# Antibody designs against a heme-binding protein

The target is a heme-binding protein from a Nitrososphaerota archaeon, possibly one domain of it.

Target sequence: MLIVPTLSLDEAHRATEAGKRKAEQMNVKVSIATVNERGDVILLERMDGAGYLSPKIALGKAAAIAFLKRPWQDLEQRVRDNPVFYSGISVATHGGVLFGRGGVLVVKENQVVGGVGVSGAKSDEDEAIASEAVKAIG

Starting Fv, numbered sequentially along each chain: VH: QVQLKESGPGLVAPSQSLSITCTVSGFSLTYYNVHWVRQPPGKGLEWLGIILGDGYPKYDSALMSRLSISKDNSKSQVFLKMNSLQSTDTAMYYCASNIRYRKKRYMYWGQGTLVTVSA VL: DVLMTQTPLSLPVSLGDQASISCRSSQIDKKYIVINSFEWYLQKPGQSPKLLIYKVSNLASGVPDRFSGSGSGTDFTLKISGVEAEDLGVYYCFQMDYYTNTFGGGTQLEIK

Predicted structure:
Amino acid sequence: MLIVPTLSLDEAHRATEAGKRKAEQMNVKVSIATVNERGDVILLERMDGAGYLSPKIALGKAAAIAFLKRPWQDLEQRVRDNPVFYSGISVATHGGVLFGRGGVLVVKENQVVGGVGVSGAKSDEDEAIASEAVKAIG
Amino acid sequence: QVQLKESGPGLVAPSQSLSITCTVSGFSLTYYNVHWVRQPPGKGLEWLGIILGDGYPKYDSALMSRLSISKDNSKSQVFLKMNSLQSTDTAMYYCASNIRYRKKRYMYWGQGTLVTVSA
Amino acid sequence: DVLMTQTPLSLPVSLGDQASISCRSSQIDKKYIVINSFEWYLQKPGQSPKLLIYKVSNLASGVPDRFSGSGSGTDFTLKISGVEAEDLGVYYCFQMDYYTNTFGGGTQLEIK
Repeated sequence: MLIVPTLSLDEAHRATEAGKRKAEQMNVKVSIATVNERGDVILLERMDGAGYLSPKIALGKAAAIAFLKRPWQDLEQRVRDNPVFYSGISVATHGGVLFGRGGVLVVKENQVVGGVGVSGAKSDEDEAIASEAVKAIG
Repeated sequence: QVQLKESGPGLVAPSQSLSITCTVSGFSLTYYNVHWVRQPPGKGLEWLGIILGDGYPKYDSALMSRLSISKDNSKSQVFLKMNSLQSTDTAMYYCASNIRYRKKRYMYWGQGTLVTVSA
Repeated sequence: DVLMTQTPLSLPVSLGDQASISCRSSQIDKKYIVINSFEWYLQKPGQSPKLLIYKVSNLASGVPDRFSGSGSGTDFTLKISGVEAEDLGVYYCFQMDYYTNTFGGGTQLEIK
């Protein structure tokens, strides 16, 4: 039987709890999404008071980096240089991916196994929360 | 039974190209990654690169201009090519793979093949 | 790229002693998180390397419990409680990353 690295529901729960604690320390309300290596949702939580669109945006951010298997750092300049194309991908996926700062990839054994996306605060705050969330998986 | 075996040229002249084949059995190259690692005589292990199950290769940054890793899933073979050989490329060359089996993780190595770069 | 500093280079011990080997990664500013991708290997003379520890602290199959791994972030440690003659060889740390992988420089365990 062939077994590849994966991101589990238990790991998603740990990430989400750590992310919520970080958001509380920063006095912000956010949505936190954890996705697998194909960008499929594993867990999505919206904190009470998080913005109306934050669940969809958090999921879209996580899905974008996981689907392309590239950290936001590697994508950011490409998106800035060709926003029509990357917006087109968001349209083609019916909003399933969204290209914006606030997602962090999870890597195991040289492979992208998923990612965490956050929305509801400033983009650097969203990214800091996502980073804290993913650290709790390890 | 998982096995990896390297087959290389043995002796190669400087400035020429090295080609090594890793033949694997007991697992599928479509699902498992294969690393290439070398060890110069009397020295430490040096990671050269990896080819992922999906066929995407990654390389050591210092060597990437001279390296090419590819595979043939149907023949269960992984290929390493290195151009512009120098005497400092003399080493034992290994292929290796991380295999997961029954919730356990194993690292299987080939026995290695010695490549000597000498005039 | 990541620099991996492994210390000490040579570790002379008496049988039954504790041994400790350290690895430090130079990479501190990552835009992605790598989970459980740190390993320890032993290479005995004339043999291919053998996996000792994976996921920072998990013993590989068949590895005695006198071996232990620990660490986080950039600092990782292998400990051997009660060194035995069969532990002779060179120990390597290995970090897998998104872009590249890196071995430490090695530690030769010398039993007096």

Every structure and outcome here is a computed prediction, and none rests on a binding measurement.

## Light Y32F + I33L

Both positions are in CDR-L1. Y32 rests against target P71, while I33 contacts target V104, V134 and K135 and pairs its backbone with target L105 and V107.

The design ranks far below the parent sequence, which stays. No reliable complex emerges. Leucine may suit the strand pairing less well than β-branched isoleucine, though the lost tyrosine hydroxyl could also matter.

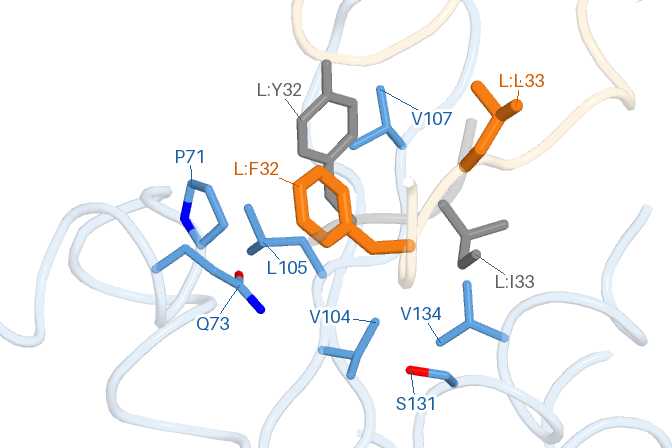
Light I33L and Y32F near target P71, V104, L105 and V134, with old side chains gray, new ones orange and target residues blue. Dashes in these pictures mark polar contacts in a single prediction; the discussion ignores those that don't recur across predictions.

## Light N36M + Y98H

N36 in CDR-L1 has no stable target contact. Y98 in CDR-L3 hydrogen-bonds to the target K69 backbone and lies against target P71, V107 and V112.

A large predicted loss follows, and neither edit is kept. The binding mode is uncertain. Histidine probably cannot match tyrosine's reach and nonpolar surface, but M36 may contribute.

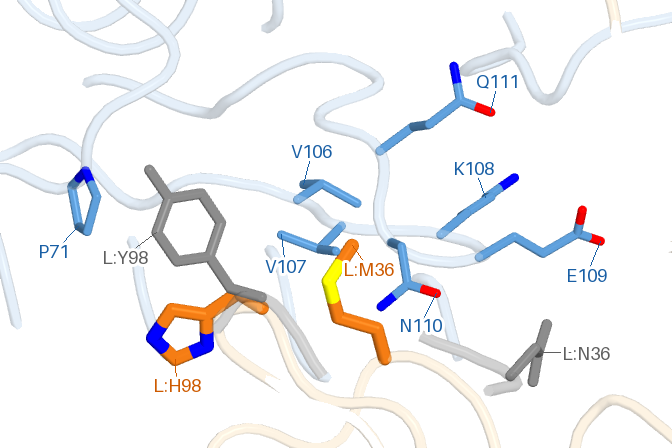
Light Y98H and N36M, overlaid on the parent pose near target P71, V107 and N110.

## Light I33L + Y99R

I33 sits against the target's strand and helix, and Y99 in CDR-L3 hydrogen-bonds to target D74.

The pair is expected to hurt badly and is dropped. No dependable pose shows whether arginine reaches D74. Leucine at light 33 now appears in two large losses, which casts suspicion on it without isolating it.

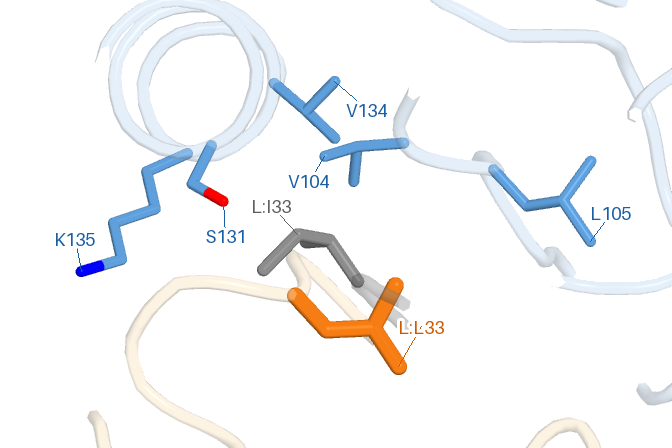
Light I33L, overlaid on the parent pose beside target V104, L105, V134 and K135.

## Light K31R + D97Y

K31 in CDR-L1 touches target Q73. D97 in CDR-L3 hydrogen-bonds to target N110 through its backbone.

The ranking is essentially unchanged, so the parent sequence stays. R31 contacts target P71 and forms a salt bridge with target D74, and Y97 keeps the backbone bond. However, heavy R100 loses its salt bridge to target E109, and light E39 comes near that same acid. These changes may cancel.

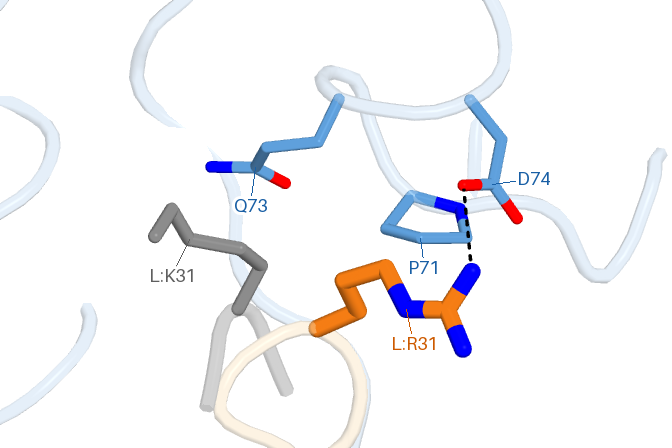
Light K31R with target P71, Q73 and D74.

## Light K31G + S37E

K31 lies against target Q73, and S37, also in CDR-L1, hydrogen-bonds to the target E109 backbone.

This is a large predicted gain, and the design becomes the parent sequence. G31 makes backbone hydrogen bonds to target Q73 and L105, extending the strand pairing. E37 contacts target K108 and E109, despite sharing the latter's charge. Removing the lysine side chain plausibly lets the loop settle closer, although the edits are not tested separately.

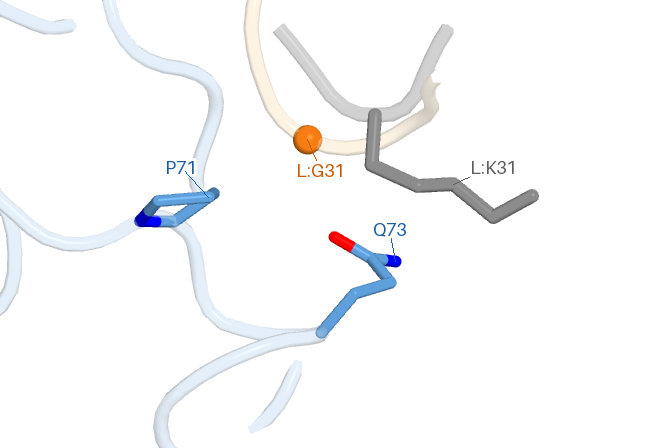
Light K31G with target P71 and Q73.

## Heavy Y31F + Y32H + L52Q + R100W

In CDR-H1, Y31 touches target I3 and Y32 has no lasting contact. L52 in CDR-H2 meets target Q111, and R100 in CDR-H3 forms a salt bridge with target E109.

The design ranks much lower and is set aside. Its placement on the target is unreliable. Removing a positive charge near E109 is one possible cause among four simultaneous edits.

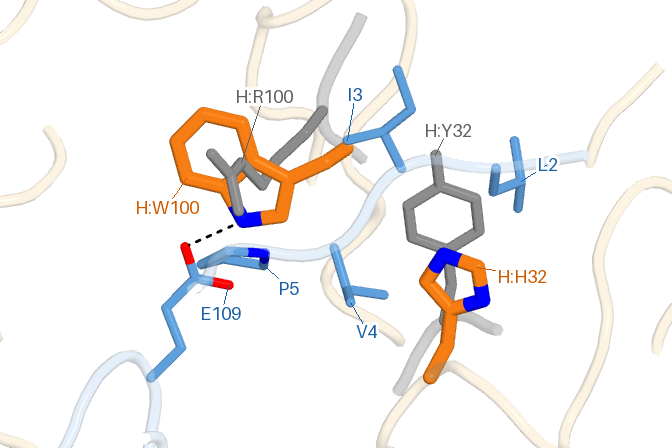
Heavy R100W and Y32H near target L2, I3 and E109.

## Heavy Y32I + light I35V + E37G + Y99Q

Heavy Y32 has no stable contact. Light I35 pairs its backbone with target V107 and touches target V106, K108, V134 and I137. Light E37 lies against target K108 and E109, and light Y99 bonds to target D74.

Together the edits rank higher, and all enter the parent sequence. V35 keeps the pairing and its contacts except V134. Heavy I32 and light G37 make no steady contact, and Q99 only grazes target N110. Relief of repulsion between light E37 and target E109 may explain the gain, which comes despite losing the D74 bond.

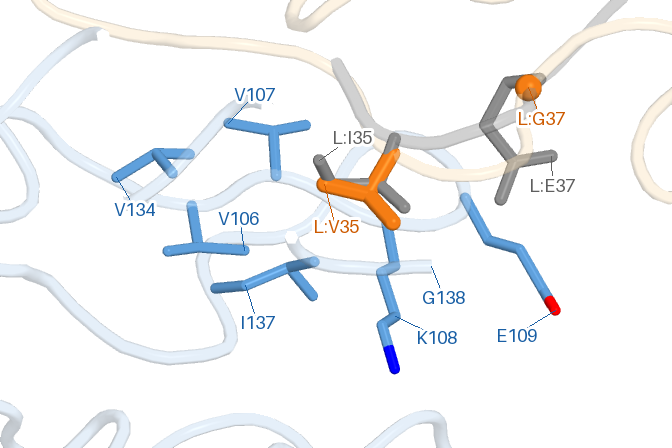
Light I35V and E37G near target V106, V107, K108, E109 and I137.

## Light N36Y + D97L

N36 now touches target G138, and D97 holds its backbone bond to target N110.

The predicted loss is large, so the parent sequence stands. No trustworthy complex is obtained. Position 97 has already accepted tyrosine, so suspicion leans toward position 36, where both larger replacements accompany large losses.

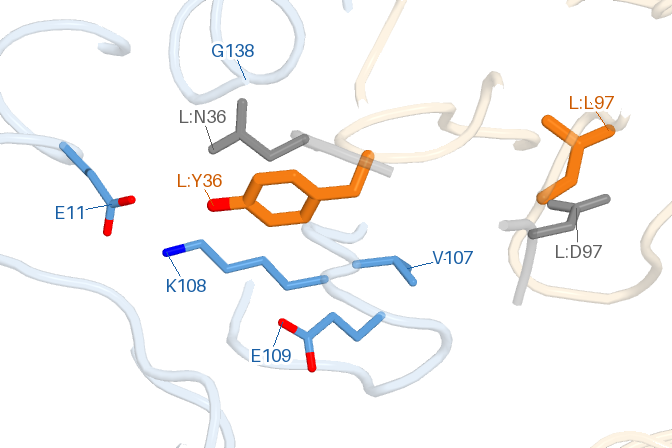
Light N36Y and D97L near target V107, K108, E109 and G138.

## Heavy N98Y + light D97Q

Heavy N98 in CDR-H3 only brushes target E109. Light D97 bonds to target N110 through its backbone.

This design ranks lower and is not carried forward. Q97 keeps the bond, heavy Y98 finds no stable contact, and heavy R105 regains a salt bridge with target E109. The contacts do not explain the loss.

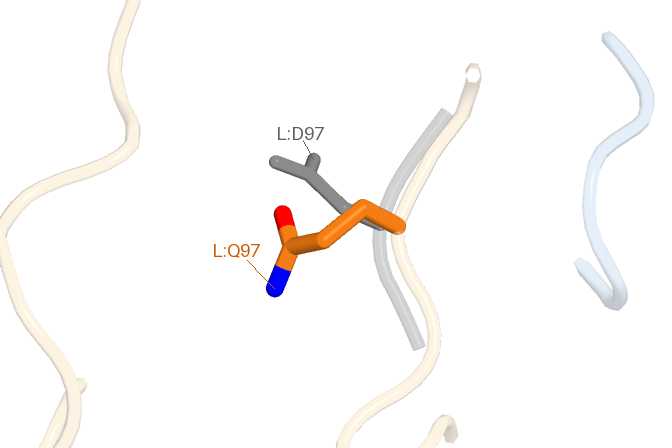
Light D97Q, with no target residue close enough to draw.

## Heavy Y31R + light G31L

Heavy Y31 rests on target I3, and light G31 makes backbone bonds to target Q73 and L105.

The edits are expected to hurt considerably, and both are discarded. Heavy R31 touches target L2 instead. Light L31 keeps the backbone bonds and adds contacts with target W72, Q73 and E127, but light I33 loses target V104 and S131. Bulk at light 31 may lever its neighbour out of position, although the heavy edit could share the blame.

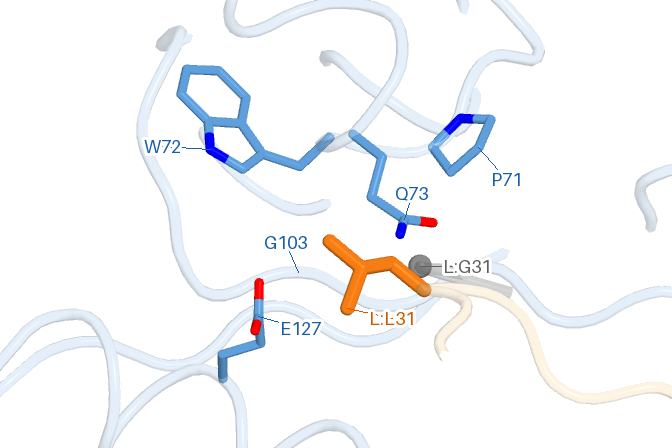
Light G31L with target P71, W72, Q73, G103 and E127.

## Heavy N98R + R102G

Both are in CDR-H3. N98 makes marginal contact with target E109, and R102 has no steady partner.

The result is a predicted gain, giving a new parent sequence. R98 forms a salt bridge with target E109, which also gains hydrogen bonds from heavy N33 and H35. G102 makes no stable contact. Arginine probably completes a polar pocket for the carboxylate, supplying a charge that asparagine and tyrosine lack, though G102 may also affect the loop.

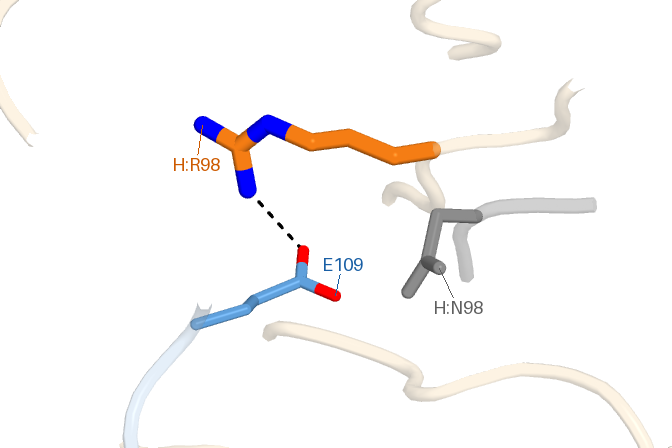
Heavy N98R with target E109.

## Heavy I50H + light G31V + V34R + D97H

Heavy I50 in CDR-H2 contacts target E109 and N110. Light G31 backbone-bonds to target Q73 and L105, light V34 touches target V107, and light D97 bonds to target N110.

The design falls far in the ranking, leaving the parent sequence in place. Its pose is unresolved. Crowding at light 31 and polar groups replacing nonpolar contacts are both plausible causes.

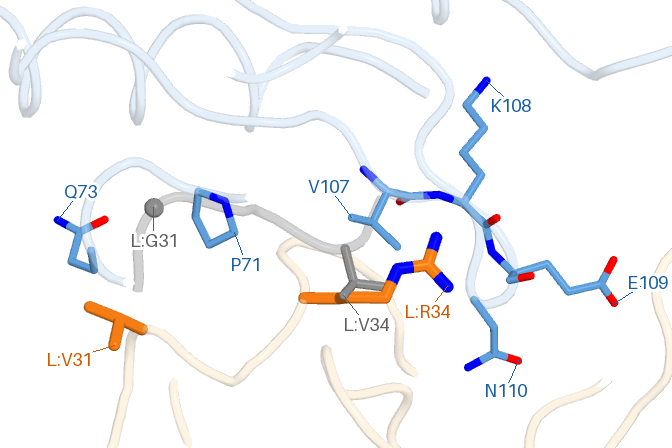
Light G31V and V34R, overlaid on the parent pose near target P71, Q73 and V107.

## Heavy N33H + light G31H + I33L + K55N

Heavy N33 hydrogen-bonds to target E109. Light G31 and I33 pair with the target strand, I33 also touching target V104, V134 and K135. Light K55 in CDR-L2 bonds to the target G138 backbone.

A large predicted loss rules this set out. Heavy H33 bonds to target Q111 instead of E109. Light H31 touches target Q73 but loses the backbone bonds, L33 keeps its pairing but only the V134 side-chain contact, and N55 loses G138. Both the CDR-L1 fit and the E109 pocket appear weakened.

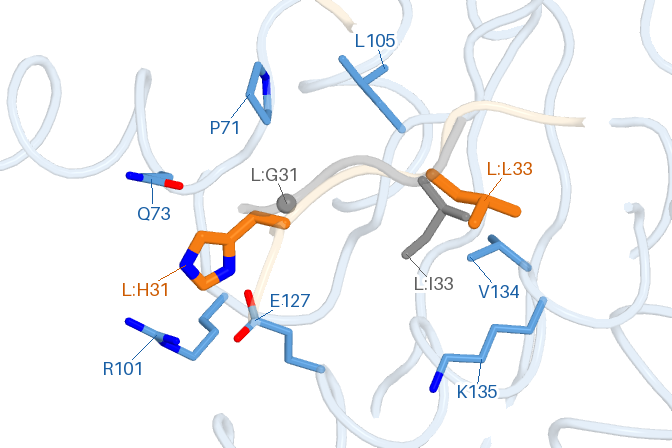
Light I33L and G31H near target Q73, L105, V134 and K135.

## Light G31K + Y32K + V35I + Y98H

G31 and V35 pair with target L105 and V107, respectively, and Y32 covers target P71, L105 and V107. Y98 contacts target V107 and V112 and bonds to target K69 and N110.

The design ranks far lower and is not adopted. No credible pose is found. K31 and I35 restore starting residues that allowed a modelled complex, so losing the two tyrosines is a likely factor.

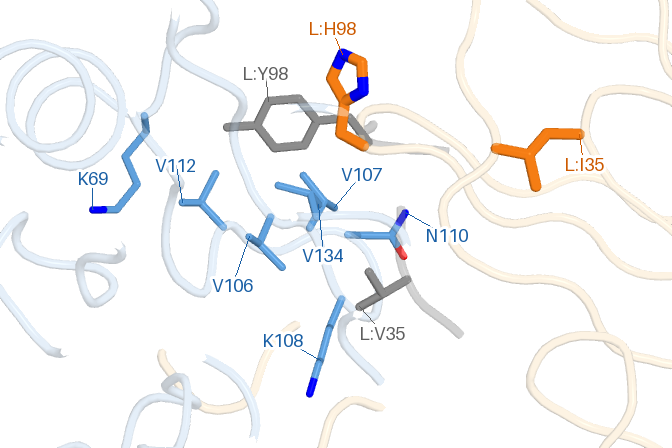
Light Y98H and V35I, overlaid on the parent pose near target K69, V107, N110 and V112.

## What the predictions favor

The best design is the one produced by heavy N98R + R102G, and it ranks far above the start, with a confidently predicted interface. It carries heavy Y32I + N98R + R102G and light K31G + I35V + S37G + Y99Q.

Final Fv: VH: QVQLKESGPGLVAPSQSLSITCTVSGFSLTYINVHWVRQPPGKGLEWLGIILGDGYPKYDSALMSRLSISKDNSKSQVFLKMNSLQSTDTAMYYCASRIRYGKKRYMYWGQGTLVTVSA VL: DVLMTQTPLSLPVSLGDQASISCRSSQIDKGYIVVNGFEWYLQKPGQSPKLLIYKVSNLASGVPDRFSGSGSGTDFTLKISGVEAEDLGVYYCFQMDYQTNTFGGGTQLEIK

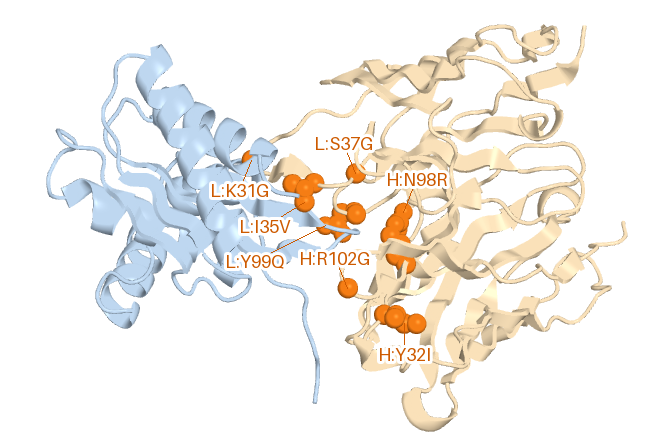
The final complex, with the target pale blue, the binder pale orange and side chains that differ from the start as orange spheres.

The predictions favor a CDR-L1 that pairs its backbone with target L105 and V107. That means glycine at light 31, isoleucine at light 33 against target V104 and V134, and a β-branched residue at light 35. Tyrosines at light 32 and 98 cover the nonpolar surface around target P71, V107 and V112.

Target E109 is best met by positive charge and hydrogen-bond donors, here heavy R98, N33 and H35. Target N110 takes hydrogen bonds from CDR-L3, where light 97 contributes through its backbone. The bond from light 99 to target D74 appears dispensable.

The predictions argue against side chains at light 31, leucine at light 33, bulk at light 36, histidine at light 98 and an acid beside target E109. Since every edit comes in combination, these preferences remain inferences.